Q: The target is a bacterial single-stranded DNA-binding protein, or possibly one domain of it: MWNNRVILSGNLVKDVEVKVTEGESSKHVANFTVAVQRPQSKDAVADFINCVAWGQPADYLGQYGKKGSHITIEGELRTRNYERDGQKVYVTEIYVSSCHVEKKKDIEESMEEE

The starting binder is a nanobody: QVQLQESGGGLVQAGGSLRLSCAVSGIRSSDAIMYWYRQAPGKQRELVAIIWMDDRTVYADSAKGRFTISRDNTKNTVYLQMDNLKPEDTAVYYCNALYNFQYYWGQGTQVTVSS

Backbone model:
Amino acid sequence: MWNNRVILSGNLVKDVEVKVTEGESSKHVANFTVAVQRPQSKDAVADFINCVAWGQPADYLGQYGKKGSHITIEGELRTRNYERDGQKVYVTEIYVSSCHVEKKKDIEESMEEE
Amino acid sequence: QVQLQESGGGLVQAGGSLRLSCAVSGIRSSDAIMYWYRQAPGKQRELVAIIWMDDRTVYADSAKGRFTISRDNTKNTVYLQMDNLKPEDTAVYYCNALYNFQYYWGQGTQVTVSS
């Protein structure tokens, strides 16, 4: 059994855009960034966490994911690389397996129910 | 349960038009993200079009300018209008829904475009 699991919450830095990849098997993908605030930061410092979603999570985020929305994601850390100026650049991203965009109305209803 | 039923496929000459329909039951189509996919013989299934719950749309490059996805909420039905059809559009076309983080698939309808 291998364990690789990330769960975090934060705010979307911009509206989520879903792209359809070219080629024989068209697939839909969303690349996005979640701003995760450090709870003890005096300067309101946030970590900007790179995420990628394919399929269902991507489409959900395309529907509900607006700039500033508070979201919770679950997924795994994965790395990829590419070349820039003859050098490999390594990127670590969260590959999203599930996500939830928090609606203001849902929060208010939950508070009222007690 | 969520059920999707495609119709409107058939044989059409190149340059012609067809309109596919996807009847949705078990949910309101306005509560789901709706898709059309297609699969040609010997190829992987590929996305054709997406329509979100707020009616925003996205098209694969092969469909742009020729195909239109739309929704009629009073009939709980999603459409794919296909214009200027080409032999390479020959495929089984599938309706697909994303509801509550799950995909649901129709059985497919055959579209054959003759030259």

How does it sit on the target?

A: It has no reliably predicted placement. All structures and outcomes here, including every statement about binding, come from computation rather than experiment. Residues are numbered sequentially along each chain, without an antibody numbering scheme. Changes are always in the binder, and each candidate is compared with the running best, initially the starting design.

Q: I'd welcome your opinion on whether p.Arg56Tyr pushes affinity up or down.

A: Down, by the prediction. This CDR2 change trades a flexible, positively charged side chain for a neutral aromatic one. Neither version settles into a dependable pose, so contacts cannot explain the drop.

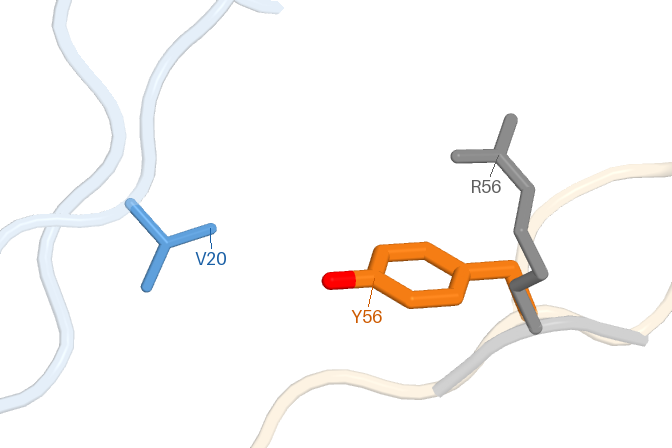
The p.Arg56Tyr site near target Val20, with the old binder overlaid on the new pose, the old side chain gray, the new one orange and target residues blue. Only one of the repeated predictions is pictured each time, with dashes for its possible hydrogen bonds; some don't hold up in repeat predictions, and the text doesn't count them.

Q: Does p.Tyr35Phe + p.Leu98Ile + p.Phe101Leu compromise recognition of the target?

A: Yes, predicted recognition is compromised. CDR1 loses a hydroxyl at 35, while CDR3 gains a branch near the backbone at 98 and loses a ring at 101. The pose stays uncertain, and no single change can be blamed.

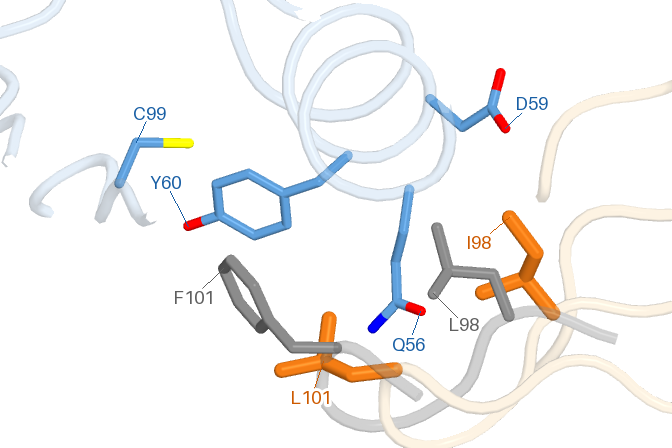
The p.Leu98Ile and p.Phe101Leu changes with target Gln56, Asp59, Tyr60 and Cys99.

Q: Comment on whether p.Arg56Leu favours or disfavours binding.

A: It disfavours binding in the model, again without a trustworthy pose. Since both tyrosine and leucine fall short, arginine's reach or polar tip may matter at this CDR2 position.

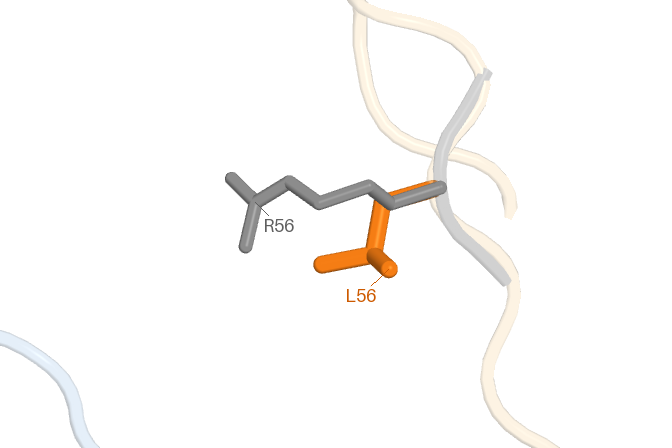
The p.Arg56Leu site, with the old binder overlaid on the new pose and no target residue close enough to draw.

Q: Is binding enhanced by the p.Ile50His variant?

A: No, it is predicted to be diminished. A polar ring replaces a branched hydrocarbon in CDR2, but the placement is too uncertain to show what it meets.

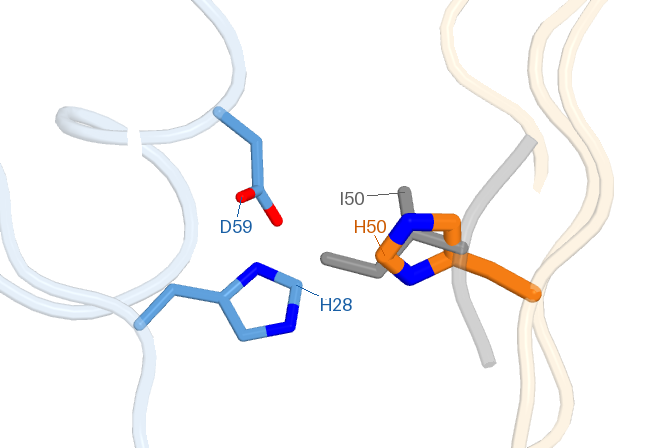
The p.Ile50His change with target His28 and Asp59.

Q: Does p.Tyr103Ile move affinity up or down?

A: Computed affinity goes down. This CDR3 position loses its ring and hydroxyl while remaining fairly bulky. With no settled interface, the cause is unclear.

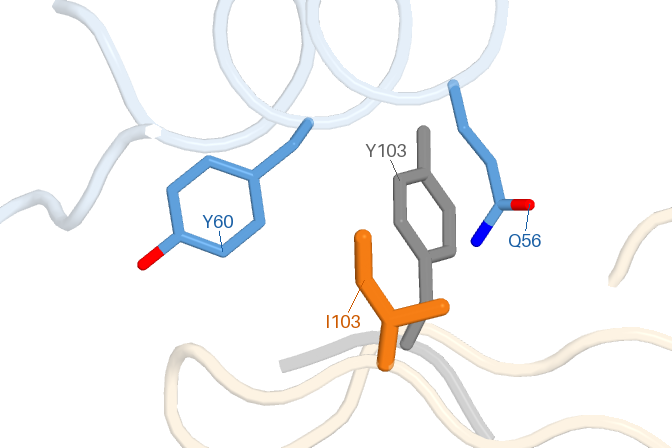
The p.Tyr103Ile site with target Gln56 and Tyr60, the old binder overlaid on the new pose.

Q: Is recognition compromised by p.Ile33His + p.Tyr103His?

A: Yes, according to the prediction. Histidine adds polarity at 33 in CDR1 and supplies a smaller ring at 103 in CDR3. The binder still lacks a definite placement, and the two effects cannot be separated.

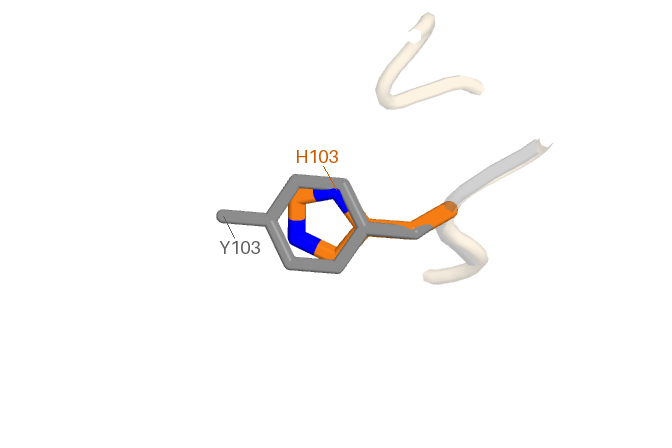
The p.Tyr103His site, with the old binder overlaid on the new pose and no target residue within drawing range.

Q: Would p.Trp52Met favour or disfavour binding?

A: It is expected to disfavour it. A broad, rigid ring in CDR2 becomes a flexible chain, which generally costs more to immobilise, though no reliable contacts support that explanation here.

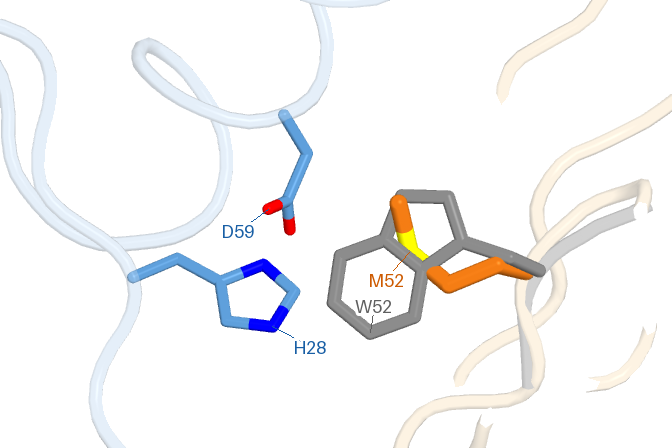
The p.Trp52Met site with target His28 and Asp59, the old binder overlaid on the new pose.

Q: Does the p.Ser29Ala variant show enhanced binding?

A: No, modelled binding is essentially unaltered. Removing this CDR1 hydroxyl leaves the pose unresolved, and the starting design remains the running best.

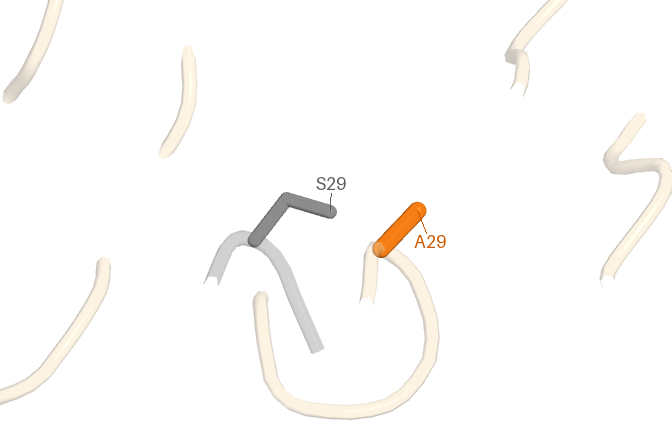
The p.Ser29Ala change, with no target residue near enough to show.

Q: Which way does p.Ile33Leu push affinity?

A: Down, in the prediction. The CDR1 side chain keeps its size and hydrophobicity but branches at a different carbon. Shape may therefore matter, although there is no firm pose to confirm it.

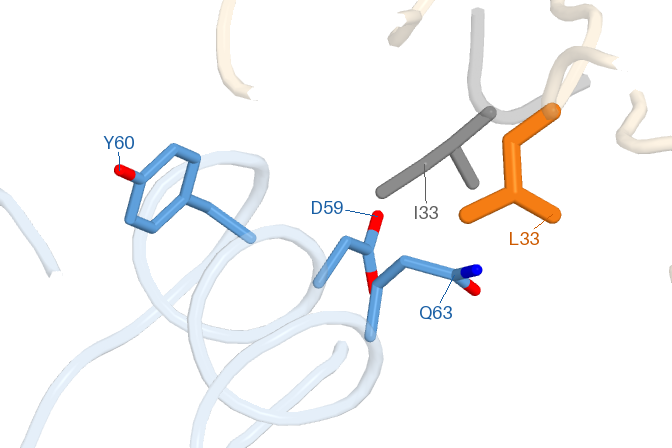
The p.Ile33Leu change with target Asp59, Tyr60 and Gln63.

Q: Does p.Leu98Val + p.Phe101Tyr compromise recognition?

A: Yes, computed recognition suffers. In CDR3, one side chain shortens and the other gains a hydroxyl, and the placement remains doubtful. Both candidates altering this pair fare worse, but neither isolates a position.

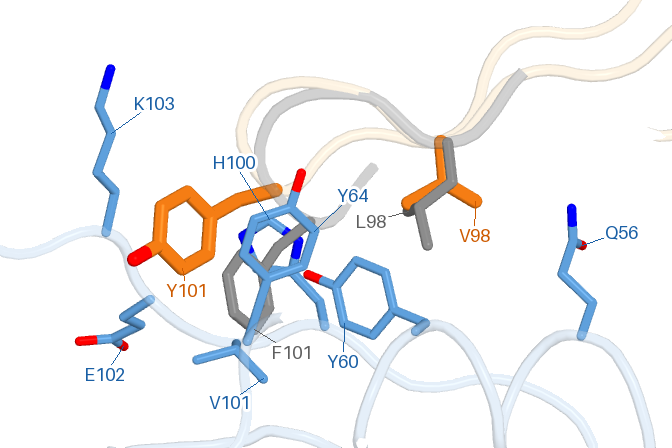
The p.Leu98Val and p.Phe101Tyr sites with target residues including Gln56, Tyr60 and Tyr64, the old binder overlaid on the new pose.

Q: Comment on whether p.Val58Ile favours or disfavours binding.

A: It favours predicted binding, and a credible pose emerges. Where valine had no assignable contacts, Ile58 in CDR2 rests against Val18 and Val20 in a target loop. Its extra carbon plausibly helps it reach this hydrophobic patch. The candidate becomes the running best.

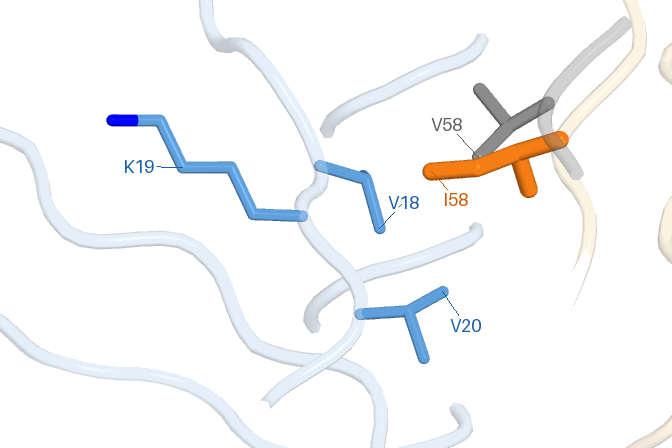
The p.Val58Ile change with target Val18, Lys19 and Val20.

Q: Is binding enhanced by p.Trp52Gln?

A: No, modelled binding is diminished. In the running best, Trp52 lies against target Val18 and Gln63 and hydrogen-bonds to the backbone of target Asp59. With glutamine, confidence in the pose disappears. Glutamine can also donate hydrogen bonds, so this result, alongside the methionine one, suggests that the ring is what matters.

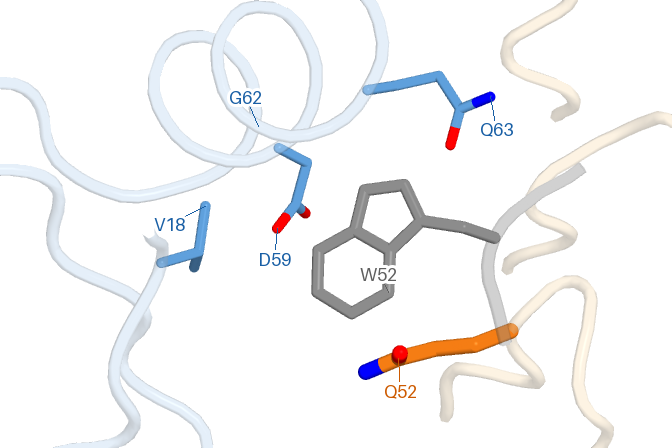
The p.Trp52Gln change with target Val18, Asp59, Gly62 and Gln63.

Q: What is your view on whether p.Trp52Phe + p.Tyr103Ala pushes affinity up or down?

A: Up, by a large predicted margin. Phe52 cannot make tryptophan's hydrogen bond, but it keeps contact with target Val18 and Gln63 and also lies against Asp59 and Gly62 of the target's helix. In CDR3, Tyr103 packed against target Gln56 and hydrogen-bonded to its backbone, whereas Ala103 only grazes it.

Binder Tyr35 now meets target Gln56 instead of His28, and binder Asn96 gains a hydrogen bond to that same glutamine. Smaller side chains may let the helix seat differently, with alanine freeing space that isoleucine or histidine would still occupy. Neither change can take sole credit, and both enter the running best.

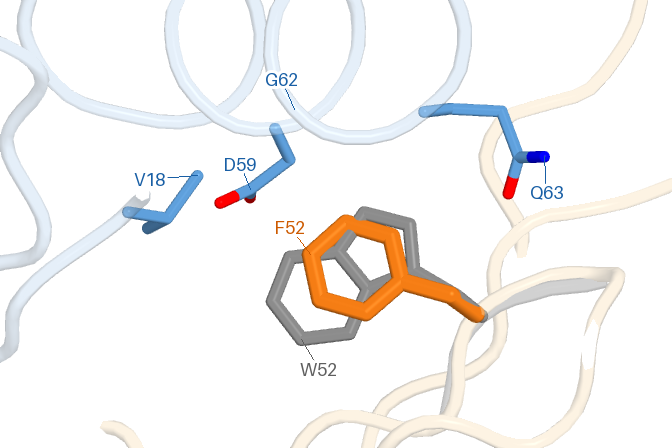
The p.Trp52Phe change with target Val18, Asp59, Gly62 and Gln63.

Q: Does p.Met34Arg + p.Ile50Thr + p.Asn100Gly compromise recognition?

A: No, predicted recognition improves. Position 34 in CDR1 has no lasting target contact as either residue. Thr50 touches target His28, as isoleucine did. In CDR3, Gly100 brushes target Tyr60 and Tyr64, where asparagine had no stable contact.

Elsewhere, the binder's Ile58 reaches His28, its Tyr37 hydrogen-bonds to target Gln56, and its Asp61 forms a backbone hydrogen bond with target Ser26. Binder Arg56 is no longer close to target Lys66, which may ease repulsion between positive charges, while Phe52 gives up target Val18 and Gly62. This candidate cannot apportion the gain, and all three changes join the running best.

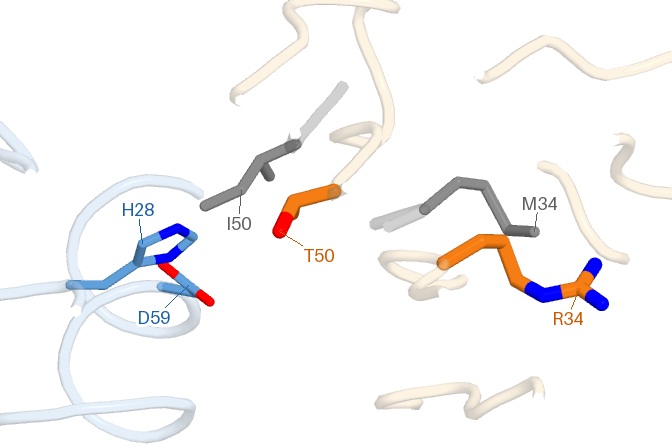
The p.Ile50Thr and p.Met34Arg changes with target His28 and Asp59.

Q: Does p.Thr50Ile favour or disfavour binding?

A: It disfavours binding in the model. Either residue touches target His28, but with isoleucine restored, binder Ile58 loses His28 and picks up target Val18. The bond from binder Asp61 to target Ser26 disappears, as does the packing of binder Leu98 on target Tyr60. Threonine thus contributes in its own right, perhaps by leaving room around His28, which would also fit the earlier result with bulky histidine. Thr50 stays.

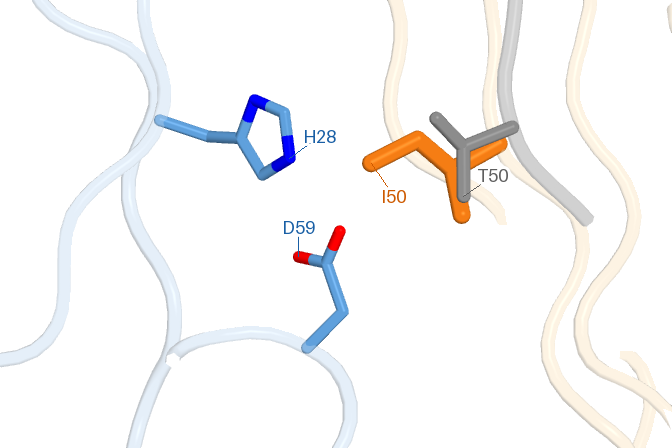
The p.Thr50Ile change with target His28 and Asp59.

Q: Is binding enhanced by the p.Ile58Val variant?

A: No, it is computed to be diminished. Valine still touches target Val20 and His28, but binder Phe52 loses target Gln63, and binder Arg56 loses its hydrogen bond to the backbone of target Gly62. The longer isoleucine may help hold CDR2 where its neighbours can reach the helix, so Ile58 stays.

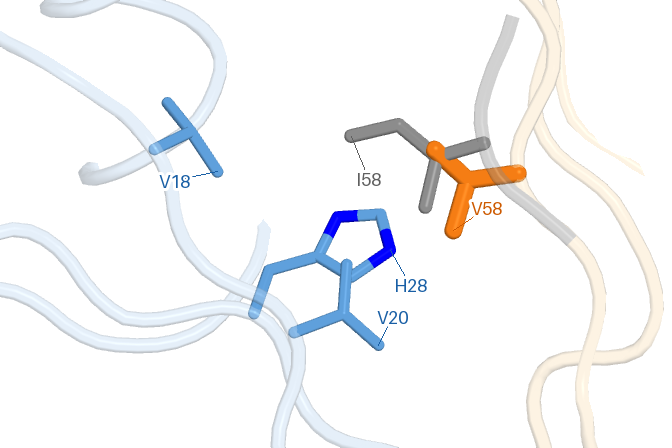
The p.Ile58Val change with target Val18, Val20 and His28.

Q: Which design is best overall?

A: The one carrying p.Met34Arg + p.Ile50Thr + p.Trp52Phe + p.Val58Ile + p.Asn100Gly + p.Tyr103Ala. It has a confidently modelled interface and far better predicted binding than the start.

Its sequence is: QVQLQESGGGLVQAGGSLRLSCAVSGIRSSDAIRYWYRQAPGKQRELVATIFMDDRTIYADSAKGRFTISRDNTKNTVYLQMDNLKPEDTAVYYCNALYGFQAYWGQGTQVTVSS

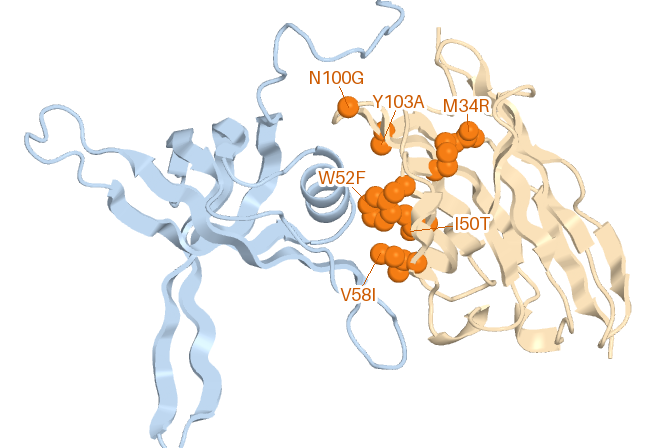
The whole final complex, with the target pale blue, the binder pale orange and side chains that differ from the start as orange spheres.

Q: What does this target want from a binder?

A: The predictions favour covering its helical stretch from Gln56 to Tyr64 with nonpolar side chains flanked by hydrogen-bonding groups. Binder Ile33 and Phe52 lie against target Asp59 and Gln63, and binder Met53 against Gln63 and Tyr64, with a backbone hydrogen bond to Gln63. From CDR3, Leu98 covers target Gln56 and Tyr60, while Phe101 spans Pro57, Tyr60 and the strand residues Ser98 and Cys99. On the polar side, binder Tyr35 hydrogen-bonds to target Asp59, framework Tyr37 and CDR3 Asn96 to target Gln56, and binder Arg56 to the backbone of target Gly62.

Beside the helix, target His28 is met by binder Leu47, Thr50 and Ile58, with Ile58 also covering Val20 and binder Asp61 bonding through its backbone to Ser26. The clearest preferences are here, each isolated by a single change: isoleucine over valine at 58, and the smaller threonine over isoleucine at 50. The predictions also favour an aromatic ring at 52, best as phenylalanine paired with alanine at 103. Arg34 and Gly100 have no separately established benefit.

They argue against flexible, nonaromatic residues at 52 and extra bulk at 50. More tentatively, since those comparisons lack reliable poses, they discourage replacing binder Ile33 or Arg56, or altering Leu98 and Phe101 together.